# Covering the strand face and neighbouring loops of an adhesin-like domain

What does the binder cover on its target? The target is the Surface-adhesin protein E-like domain-containing protein from unclassified Limnohabitans. The binder, a minibinder of three helices, lies over a face of β-strands rich in aromatic side chains and over the loops beside it. Those loops mix greasy residues with positively charged ones, and an acidic residue sits near the rim.

How firm is the evidence? Every structure and every outcome here comes from computation; no experiment has tested any of them.

Target sequence: MREEEAVQVKTFVSVLAFVTASAQAVEWQLISTSSDLEKKTYWYVDPASIAIQSNVVQARLRTVWSTMQFGPDRIGYQSTTYLNYVDCKHRTIAFTGNTYFQDVASTSEPVHREVELPLSELKFIPVRPGSSGEVRVNYLCRSRSESSNSLT

Starting binder sequence: SLEEELSALLDKLEELKAKYKKTKDPKLKEKYRKQIDETKEKIGKVGEKMGYASGWKFVERQTVPDQ

A model of the two together, with the target as the first chain:
């Protein structure tokens, strides 16, 4: 009886390709849509901007309207970006540094820009149940919990 | 106080939007639309006194219930 055949796949060097998640460009993430009568408002967050200090969450938000908005002297705008703060304990909001754009993409030359005030100078206002502000409070305060978990 | 005044205006705006949504009469809808616009202007003026630029309508957009 001949010797048994050893079924042996030839040794080869496996190169493990490490699939690294490509760093994605920061993109606005839609977090809520509201209707004001027949007009719509779209609310976005920059997820990479979310920063947490104690009970306060800071994030850069963007608001887009389905219709042109008008400020002083008939200046039209359709989107704005701003720095938004949420006090998760008291469920209050503050915002500063609104920059206003004629385009919905918020990439044109701003038609108006407000100075960003430091957190200590901001006046927080309560959000109302069922408001679009409540949706953003819930979203950002959930992000605070998720960030805390992932950092440790 | 400004916070109490703002709260009262937001309550009024909420009521007016609910009335606007419920009615099918075009004349009542237009009446409520005008009252909504007036109330939003008042909210903007209170926001200005609180240090927010009122002419850009961003205070009410942060706190108004979804329709």
């Amino acid at each position: 009886m001949r010797e048994e055949e050893a079924v042996q796949v030839k040794t080869f060097v496996s190169v493990l390709a490490f699939v690294t998640a490509s760093a994605q460009a920061v993109e606005w993430q839609l977090i809520s849509t509201s209707s004001d009568l027949e007009k719509k408002t779209y609310w976005y967050v920059d997820p990479a901007s979310i920063a947490i200090q104690s009970n306060v969450v800071q994030a850069r938000l963007r608001t887009v309207w389905s219709t042109m908005q008008f400020g002083p002297d008939r200046i039209g705008y359709q989107s704005t970006t701003y720095l938004n703060y949420v006090d998760c304990k008291h469920r209050t909001i503050a915002f500063t540094g609104n920059t206003y754009f004629q385009d919905v993409a918020s990439t044109s030359e701003p038609v108006h820009r407000e100075v960003e005030l430091p957190l200590s100078e901001l006046k927080f206002i309560p959000v109302r149940p069922g408001s679009s502000g409540e949706v953003r409070v819930n979203y950002l305060c959930r992000s605070r919990s998720e960030s805390s978990n992932s950092l440790t | 106080s400004l916070e109490e005044e703002l709260s009262a205006l937001l309550d009024k705006l909420e009521e007016l939007k609910a009335k606007y949504k419920k009615t099918k009469d075009p004349k009542l809808k237009e009446k409520y639309r005008k009252q909504i616009d007036e109330t939003k202007e008042k909210i903007g003026k209170v926001g200005e006194k609180m240090g927010y630029a009122s002419g850009w309508k961003f205070v009410e957009r942060q706190t108004v219930p979804d329709q």

## The strand face under helix 3, and the loop beside helix 1

What does K57H do in the middle of helix 3? The binder's Lys57 only grazes target residues Gln69 and Tyr77. The mutation scores above the parent, so His57 is carried forward. The new side chain packs against target Trp43, Thr63, Thr80 and Tyr82. A flat aromatic ring probably suits this surface better than a flexible charged chain, although the whole pose also shifts, so the gain may not be local.

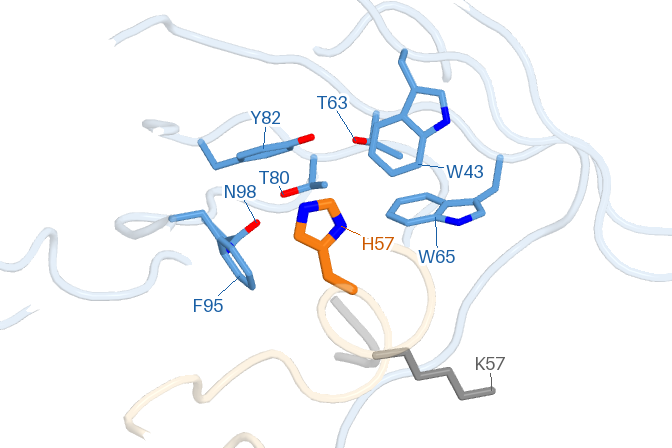
Close-up of K57H, with the old side chain in gray, the new one in orange and target residues including Trp43, Thr63, Thr80 and Tyr82 in blue. These views use one predicted model apiece and draw its polar contacts as dashes; only those that persist from model to model count as bonds in the text.

What if helix 1 carries a slightly smaller residue, through L10V? In the parent, Leu10 of the binder packs on target Arg128. This mutation is predicted to destabilize the complex, and Leu10 stays. Val10 still rests on Arg128, but being smaller it may cover less of it. The salt bridge between the binder's Glu60 and target Lys39 also disappears.

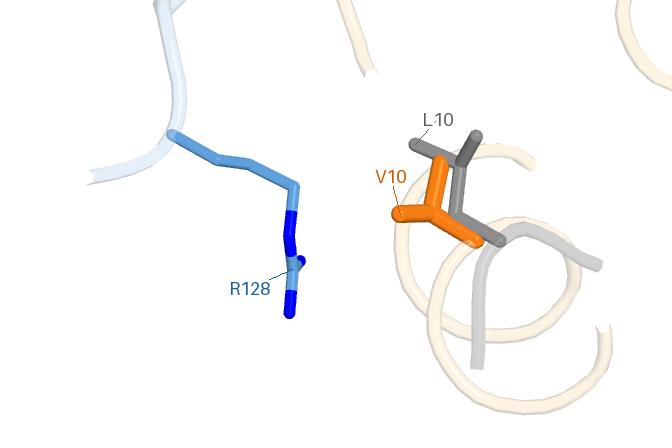
Close-up of L10V beside target Arg128.

Does the length of an acidic side chain matter at position 60? E60D tests this. The binder's Glu60 forms a salt bridge with target Lys39, packs on target Trp65, and makes a hydrogen bond from its backbone to target Ser132. Predicted affinity is lower with Asp60, and the parent is kept. Only the packing on Trp65 remains. The charge is unchanged, so the shorter side chain may simply fail to reach Lys39.

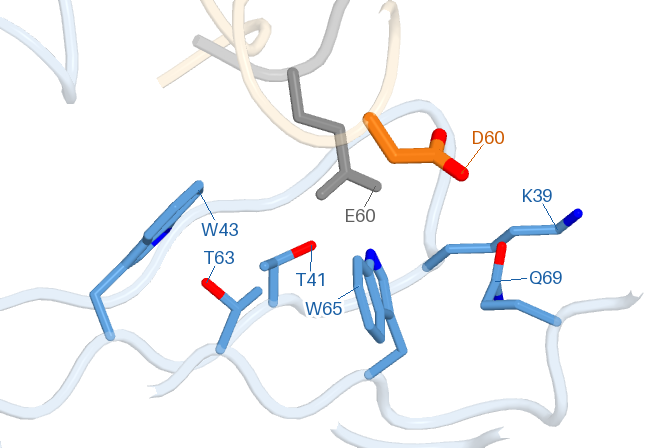
Close-up of E60D among target residues Lys39, Trp43 and Trp65.

What follows from Y20L, Y52E, S54K and E60L together? On the binder, Tyr20 packs on target Leu37, while Tyr52 packs on target Phe95 and Ile125 and its side chain hydrogen-bonds to the backbone of Lys123. Ser54 lies loosely near target Glu114, and Glu60 has the contacts just described. The set scores far below the parent and is dropped. No reliable binding pose is predicted, so there are no new contacts to read, and the loss cannot be assigned to any one mutation.

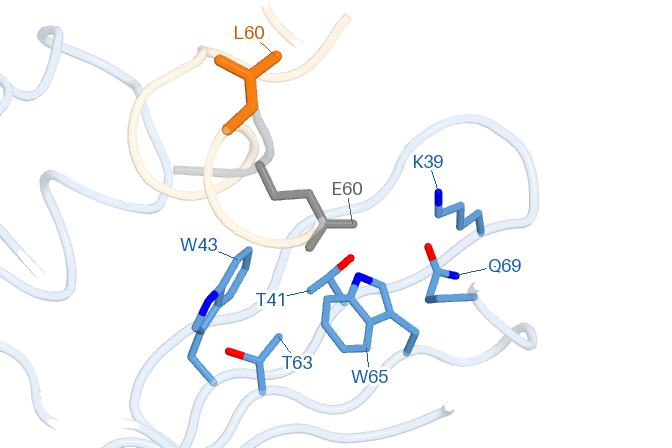
Close-up of E60L, one of the four mutations, near target residues Lys39, Trp43 and Trp65.

## The start of helix 1, the connecting loop and the end of helix 3

How does the interface respond to E3Y, S54P, R61L and Q62Y? Glu3 of the binder has no steady contact, and Ser54 still sits loosely near target Glu114. Arg61 hydrogen-bonds to target Tyr82, packs on Tyr82, Ile93 and Phe95, and lies near the like-charged Arg136. Its backbone pairs with target Gly133. Gln62 makes only passing contacts around the target's Ile125 and Arg128.

Together the four are predicted to stabilize the complex, and all are carried forward. Tyr3 now packs on target Lys123 and Pro126 and hydrogen-bonds to the backbone of Phe124. Pro54 packs on target Pro72. Leu61 packs on target Ile93, Phe95 and Ile125 while keeping its backbone pairing with Gly133, and Tyr62 packs on target Arg128 and hydrogen-bonds to the backbone of Pro126. Replacing charge with greasy surface at 61 plausibly helps, but this trial alone cannot divide the credit.

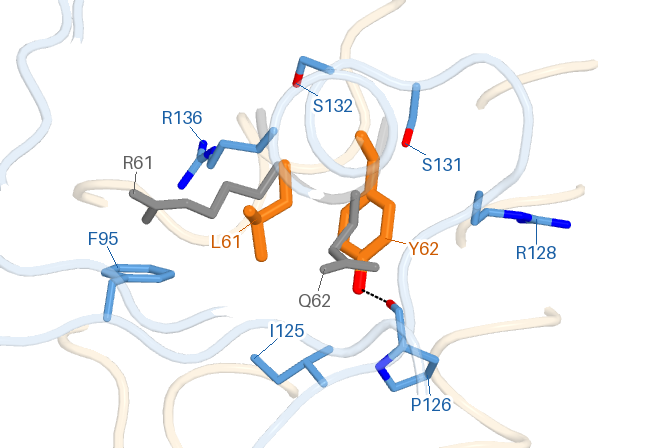
Close-up of R61L and Q62Y, with target residues including Phe95, Ile125, Pro126 and Arg128.

Can a positive charge stand in for the ring at position 52? Y52R replaces the binder's Tyr52, which packs on target Phe95 and Ile125 and hydrogen-bonds to the backbone of Lys123. The mutation is expected to reduce affinity, so Tyr52 remains. Arg52 packs only on target Lys123. Losing an aromatic ring from a greasy patch, and placing positive beside positive, is a likely reason.

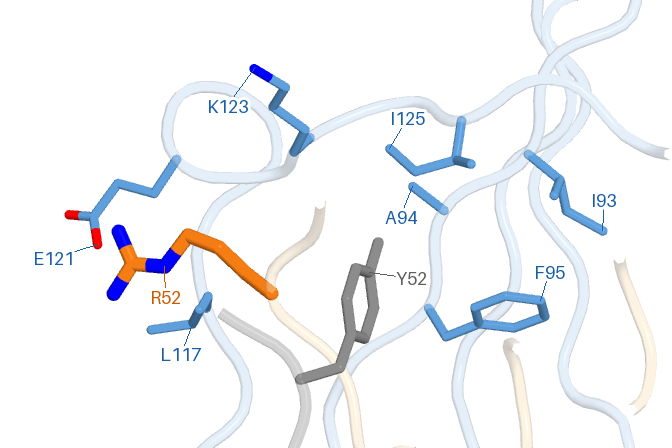
Close-up of Y52R near target residues Phe95, Lys123 and Ile125.

What about G51P, Y52W, H57A and Y62H in one trial? Gly51 of the binder has no steady contact, and Tyr52 is placed as before. His57 now packs on target Trp65, Thr80, Phe95 and Tyr100, and Tyr62 holds Pro126 and Arg128. The combination is predicted to destabilize the complex strongly, and none of it is kept. Without a dependable pose, the contacts cannot show which mutation does the damage.

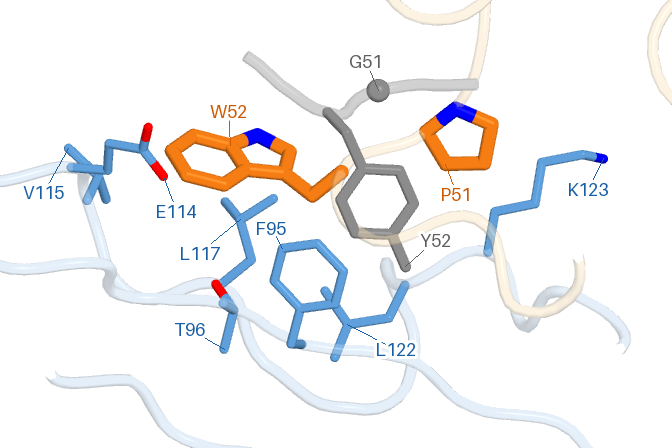
Close-up of Y52W and G51P, with the variant laid onto the earlier design's pose, near target residues Phe95, Leu122 and Lys123.

## The strand edge and the binder's tail

Does position 60 tolerate a reversed charge, as in E60R? In the current parent, the binder's Glu60 keeps only its backbone hydrogen bond to target Ser132; the salt bridge to Lys39 is no longer seen. The variant scores level with the parent, which stays unchanged. Arg60 keeps the backbone bond and packs on target Trp43 and Tyr82. With no salt bridge left to lose, the sign of the charge may matter little here.

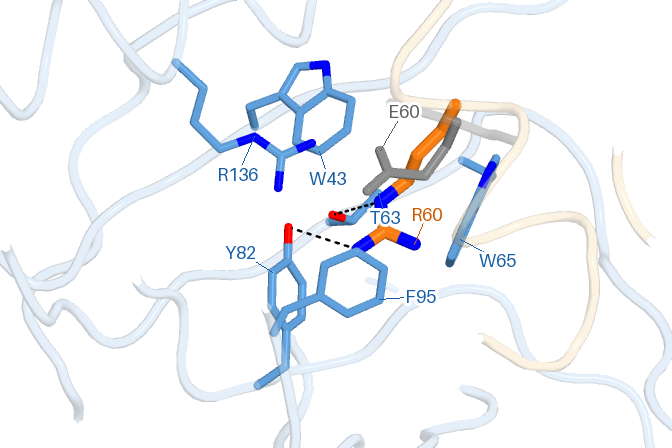
Close-up of E60R among target residues Trp43, Trp65 and Tyr82.

What do L10F, E60V, P65L and D66E do together? Leu10 packs on target Arg128, and Glu60 offers its backbone bond to Ser132. Pro65 of the binder packs on target Ser131, Ser132 and Val135. The binder's Asp66 is the busiest: it hydrogen-bonds to target Thr33 and Ser35 and forms a salt bridge with target Lys40.

Predicted affinity is lower, and all four are set aside. The pose shifts. Phe10 now hardly meets Arg128, Val60 packs on target Phe95, Leu65 moves onto Arg128, and Glu66 ends up near target Asp36, a like charge. That last clash may contribute, but the four effects cannot be separated.

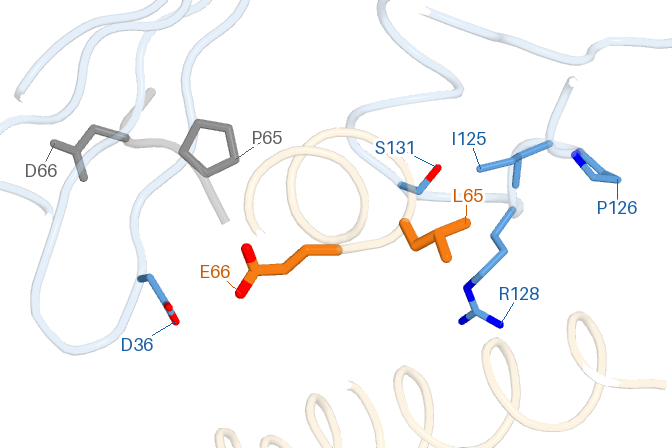
Close-up of D66E and P65L, with the old binder laid onto the new pose, near target residues Asp36, Arg128 and Ser131.

## The greasy patch around Phe95 and Ile125

Is a ring needed at position 58, or will F58L do? The binder's Phe58 packs on target Ile125. The mutation scores below the parent, and Phe58 is retained. Leu58 still packs on Ile125, yet nearby the binder's Tyr52 loses target Phe95 and Met50 loses target Lys123. The smaller side chain probably fills this patch less well.

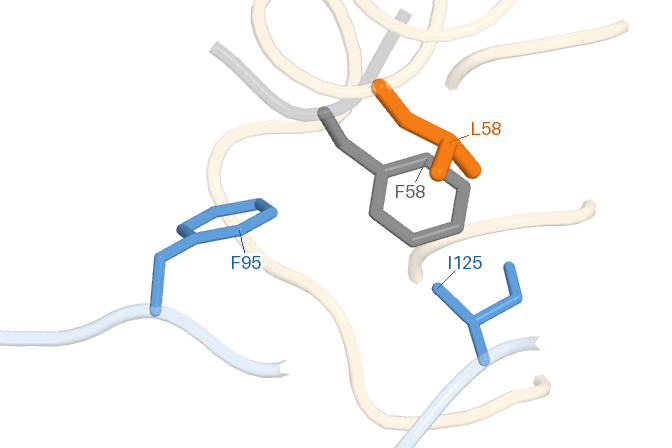
Close-up of F58L beside target residues Phe95 and Ile125.

What remains if position 61 loses its side chain, through L61G? Leu61 of the binder packs on target Ile93, Phe95 and Ile125, and its backbone bonds to Ser131, Ser132 and Gly133. The mutation is expected to reduce affinity greatly, so Leu61 stays. Only the backbone pairing with Gly133 survives, which suggests that it cannot make up for the lost greasy packing.

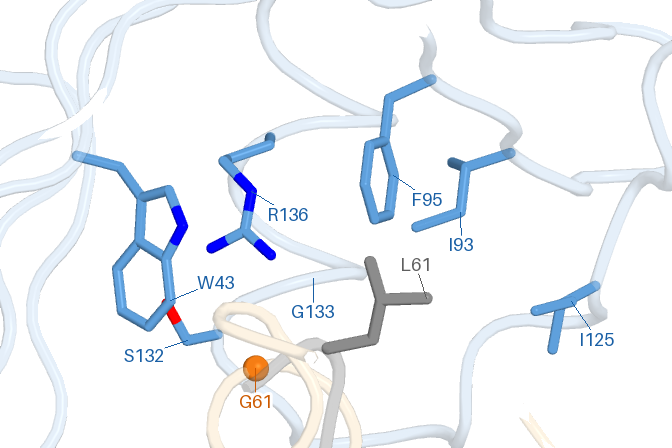
Close-up of L61G near target residues Ile93, Phe95, Ile125 and Gly133.

Could an acid at position 62 answer the target's nearby arginine? Y62E removes the binder's Tyr62, which packs on target Arg128 and hydrogen-bonds to the backbone of Pro126. It scores far below the parent and is rejected. Glu62 settles on no steady contact at all. Opposite charge alone seems a poor substitute for the aromatic ring.

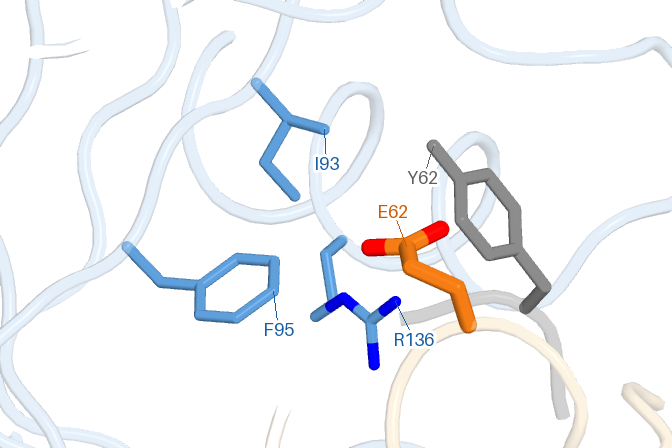
Close-up of Y62E, with the old binder laid onto the new pose, near target residues Ile93, Phe95 and Arg136.

How does the design take L10V, R33T, E60K and L61K at once? Leu10 sits on target Arg128, the binder's Arg33 has no steady contact, Glu60 bonds through its backbone to Ser132, and Leu61 fills the greasy patch. The set is predicted to destabilize the complex by a wide margin, and the parent stands. No trustworthy pose emerges. A lysine at 61 would put charge against greasy residues, a possible factor, though the trial does not isolate it.

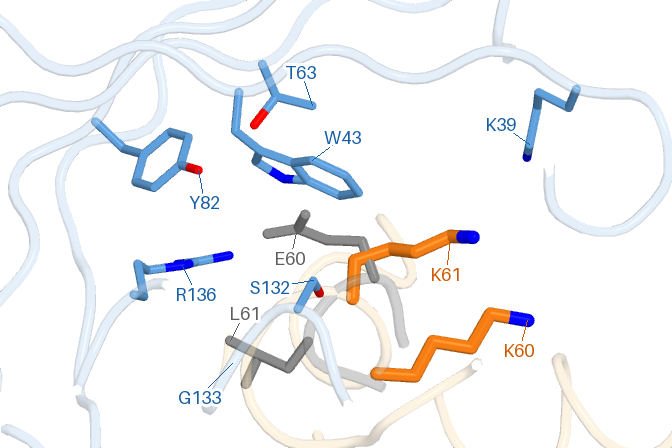
Close-up of L61K and E60K, with the variant laid onto the earlier design's pose, near target residues Trp43, Gly133 and Arg136.

## From the arginine loop to the outer strands

Will a longer acid serve at position 11? D11E alters the binder's Asp11, which forms a salt bridge with target Arg128. Predicted affinity is lower, and Asp11 is kept. Glu11 has no steady contact. Since the charge is the same, the added length apparently does not suit this spot.

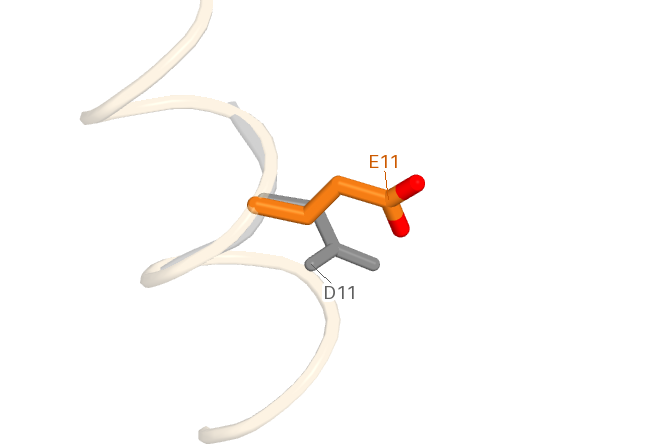
Close-up of D11E, with the old binder laid onto the new pose and no target residue close enough to be drawn.

Does the loop need its proline, or is P54V equivalent? The binder's Pro54 packs on target Pro72. The two versions come out about even, so the parent keeps Pro54. Val54 makes the same contact, as one small greasy residue replacing another plausibly would.

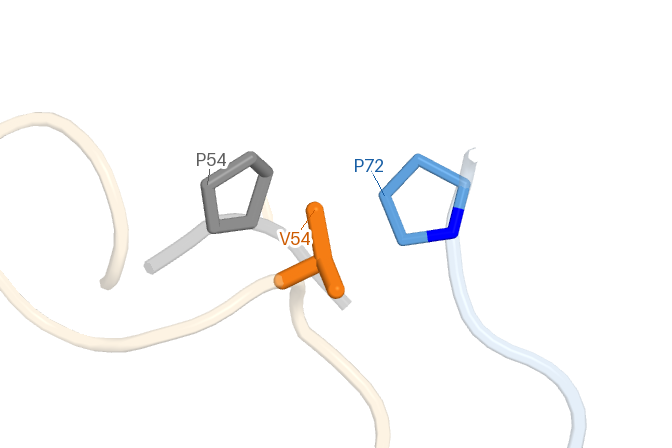
Close-up of P54V beside target Pro72.

And a positive charge at position 62, with Y62R? Tyr62 again packs on target Arg128 and bonds to the backbone of Pro126. This mutation is predicted to destabilize the complex severely, and Tyr62 remains. No confident arrangement is found. Arginine facing arginine is a likely problem, and the ring is lost as well.

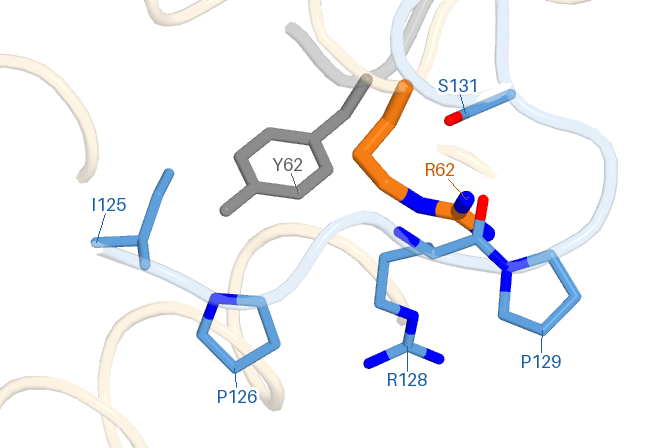
Close-up of Y62R near target residues Ile125, Pro126 and Arg128.

What happens at the outer strands with W56M? The binder's Trp56 packs on target Gly71 and Tyr77. The mutation is expected to enhance affinity, and Met56 is carried forward. Met56 itself makes only light contact with target Lys39, Trp65 and Gln69, so its own contacts don't explain the gain. Elsewhere, the binder's Glu14 gains a salt bridge with target Arg128, and His57 a hydrogen bond to target Tyr82.

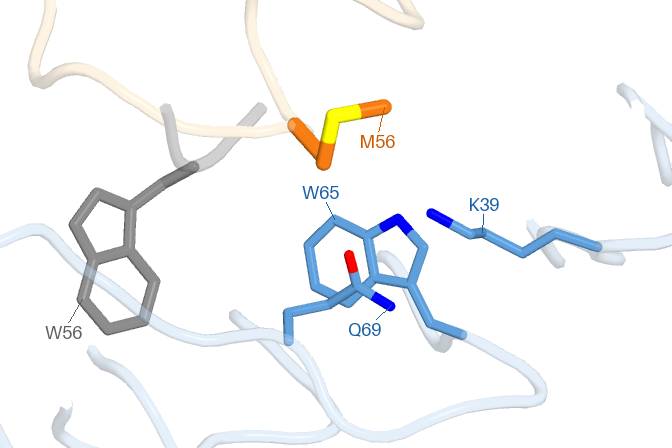
Close-up of W56M, with the old binder laid onto the new pose, near target residues Lys39, Trp65 and Gln69.

Can the tail accept a polar residue, as in P65Q? Pro65 of the binder packs on target Ser34 and Ser131. The variant scores below the parent, and Pro65 stays. Gln65 keeps Ser34 and adds a backbone pairing with target Gly130, but the binder's Val64 loses Arg128 and its Gln67 loses a backbone pairing with Ser35. The disturbed tail may outweigh the new bond.

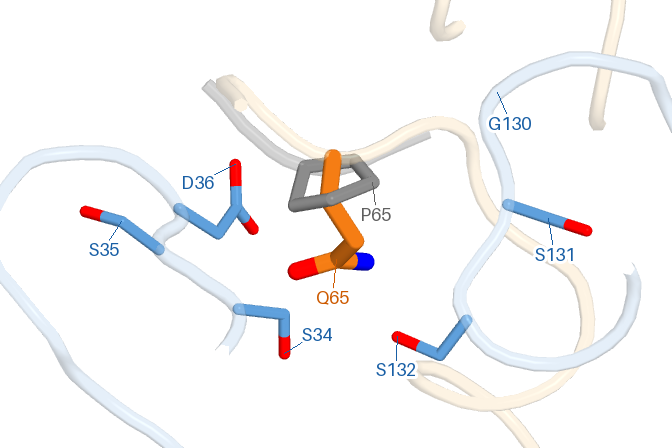
Close-up of P65Q near target residues Ser34, Gly130 and Ser131.

Finally, what does a larger ring do on helix 1, with L10Y? Leu10 packs on target Arg128 as before. The mutation scores far below the parent, and Leu10 is retained. Tyr10 still packs on Arg128, so that contact doesn't explain the loss. Its bulk may disturb the fit: Glu60 of the binder now lies near target Asp36, a like charge, and His57 loses its bond to Tyr82.

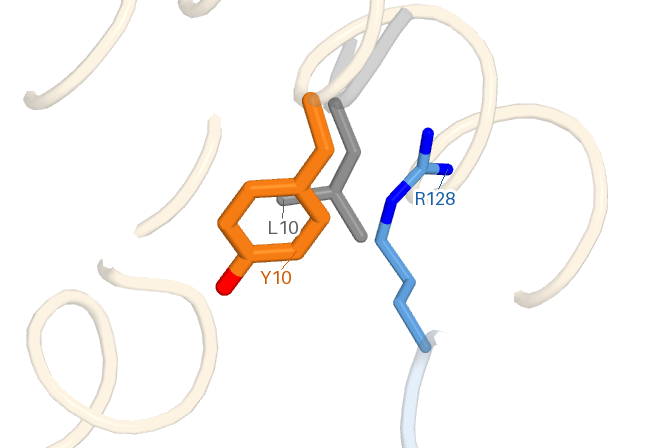
Close-up of L10Y beside target Arg128.

## What this target wants from a binder

Which design ends up best? It is the parent left after the last trial, carrying E3Y, S54P, W56M, K57H, R61L and Q62Y, and it scores far above the starting design.

Final binder sequence: SLYEELSALLDKLEELKAKYKKTKDPKLKEKYRKQIDETKEKIGKVGEKMGYAPGMHFVELYTVPDQ

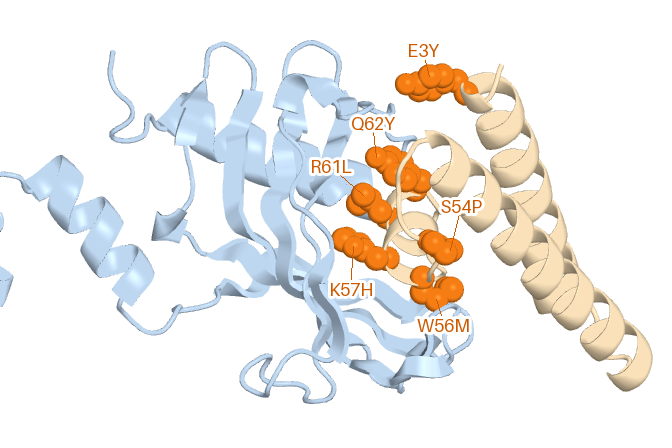
The whole final complex, with the target in pale blue, the binder in pale orange and the side chains that differ from the start as orange spheres.

Which positions carry the interface, and what does each need? The predictions favor greasy and aromatic side chains over the target's Phe95 and Ile125: tyrosine at 52, phenylalanine at 58 and leucine at 61. At 62 they favor tyrosine, since both charges tried there fare far worse. Histidine at 57 suits the strand face. Tyrosine at 3 arrives with a successful group, so its own share is unproven.

Around target Arg128, the predictions favor leucine at 10, with valine and tyrosine both losing ground, and aspartate rather than glutamate at 11. Proline suits 65 better than glutamine. Position 54 accepts proline or valine. Position 60 depends on its setting: shortening the acid hurts while it bridges Lys39, yet arginine is neutral once that bridge is gone. Methionine at 56 helps for reasons the contacts leave open.

What should be avoided? Charge in the greasy patch, loss of the side chain at 61, and positive groups facing Arg128 or Lys123 all look unfavorable. Keeping a salt bridge takes the right length as well as the right charge.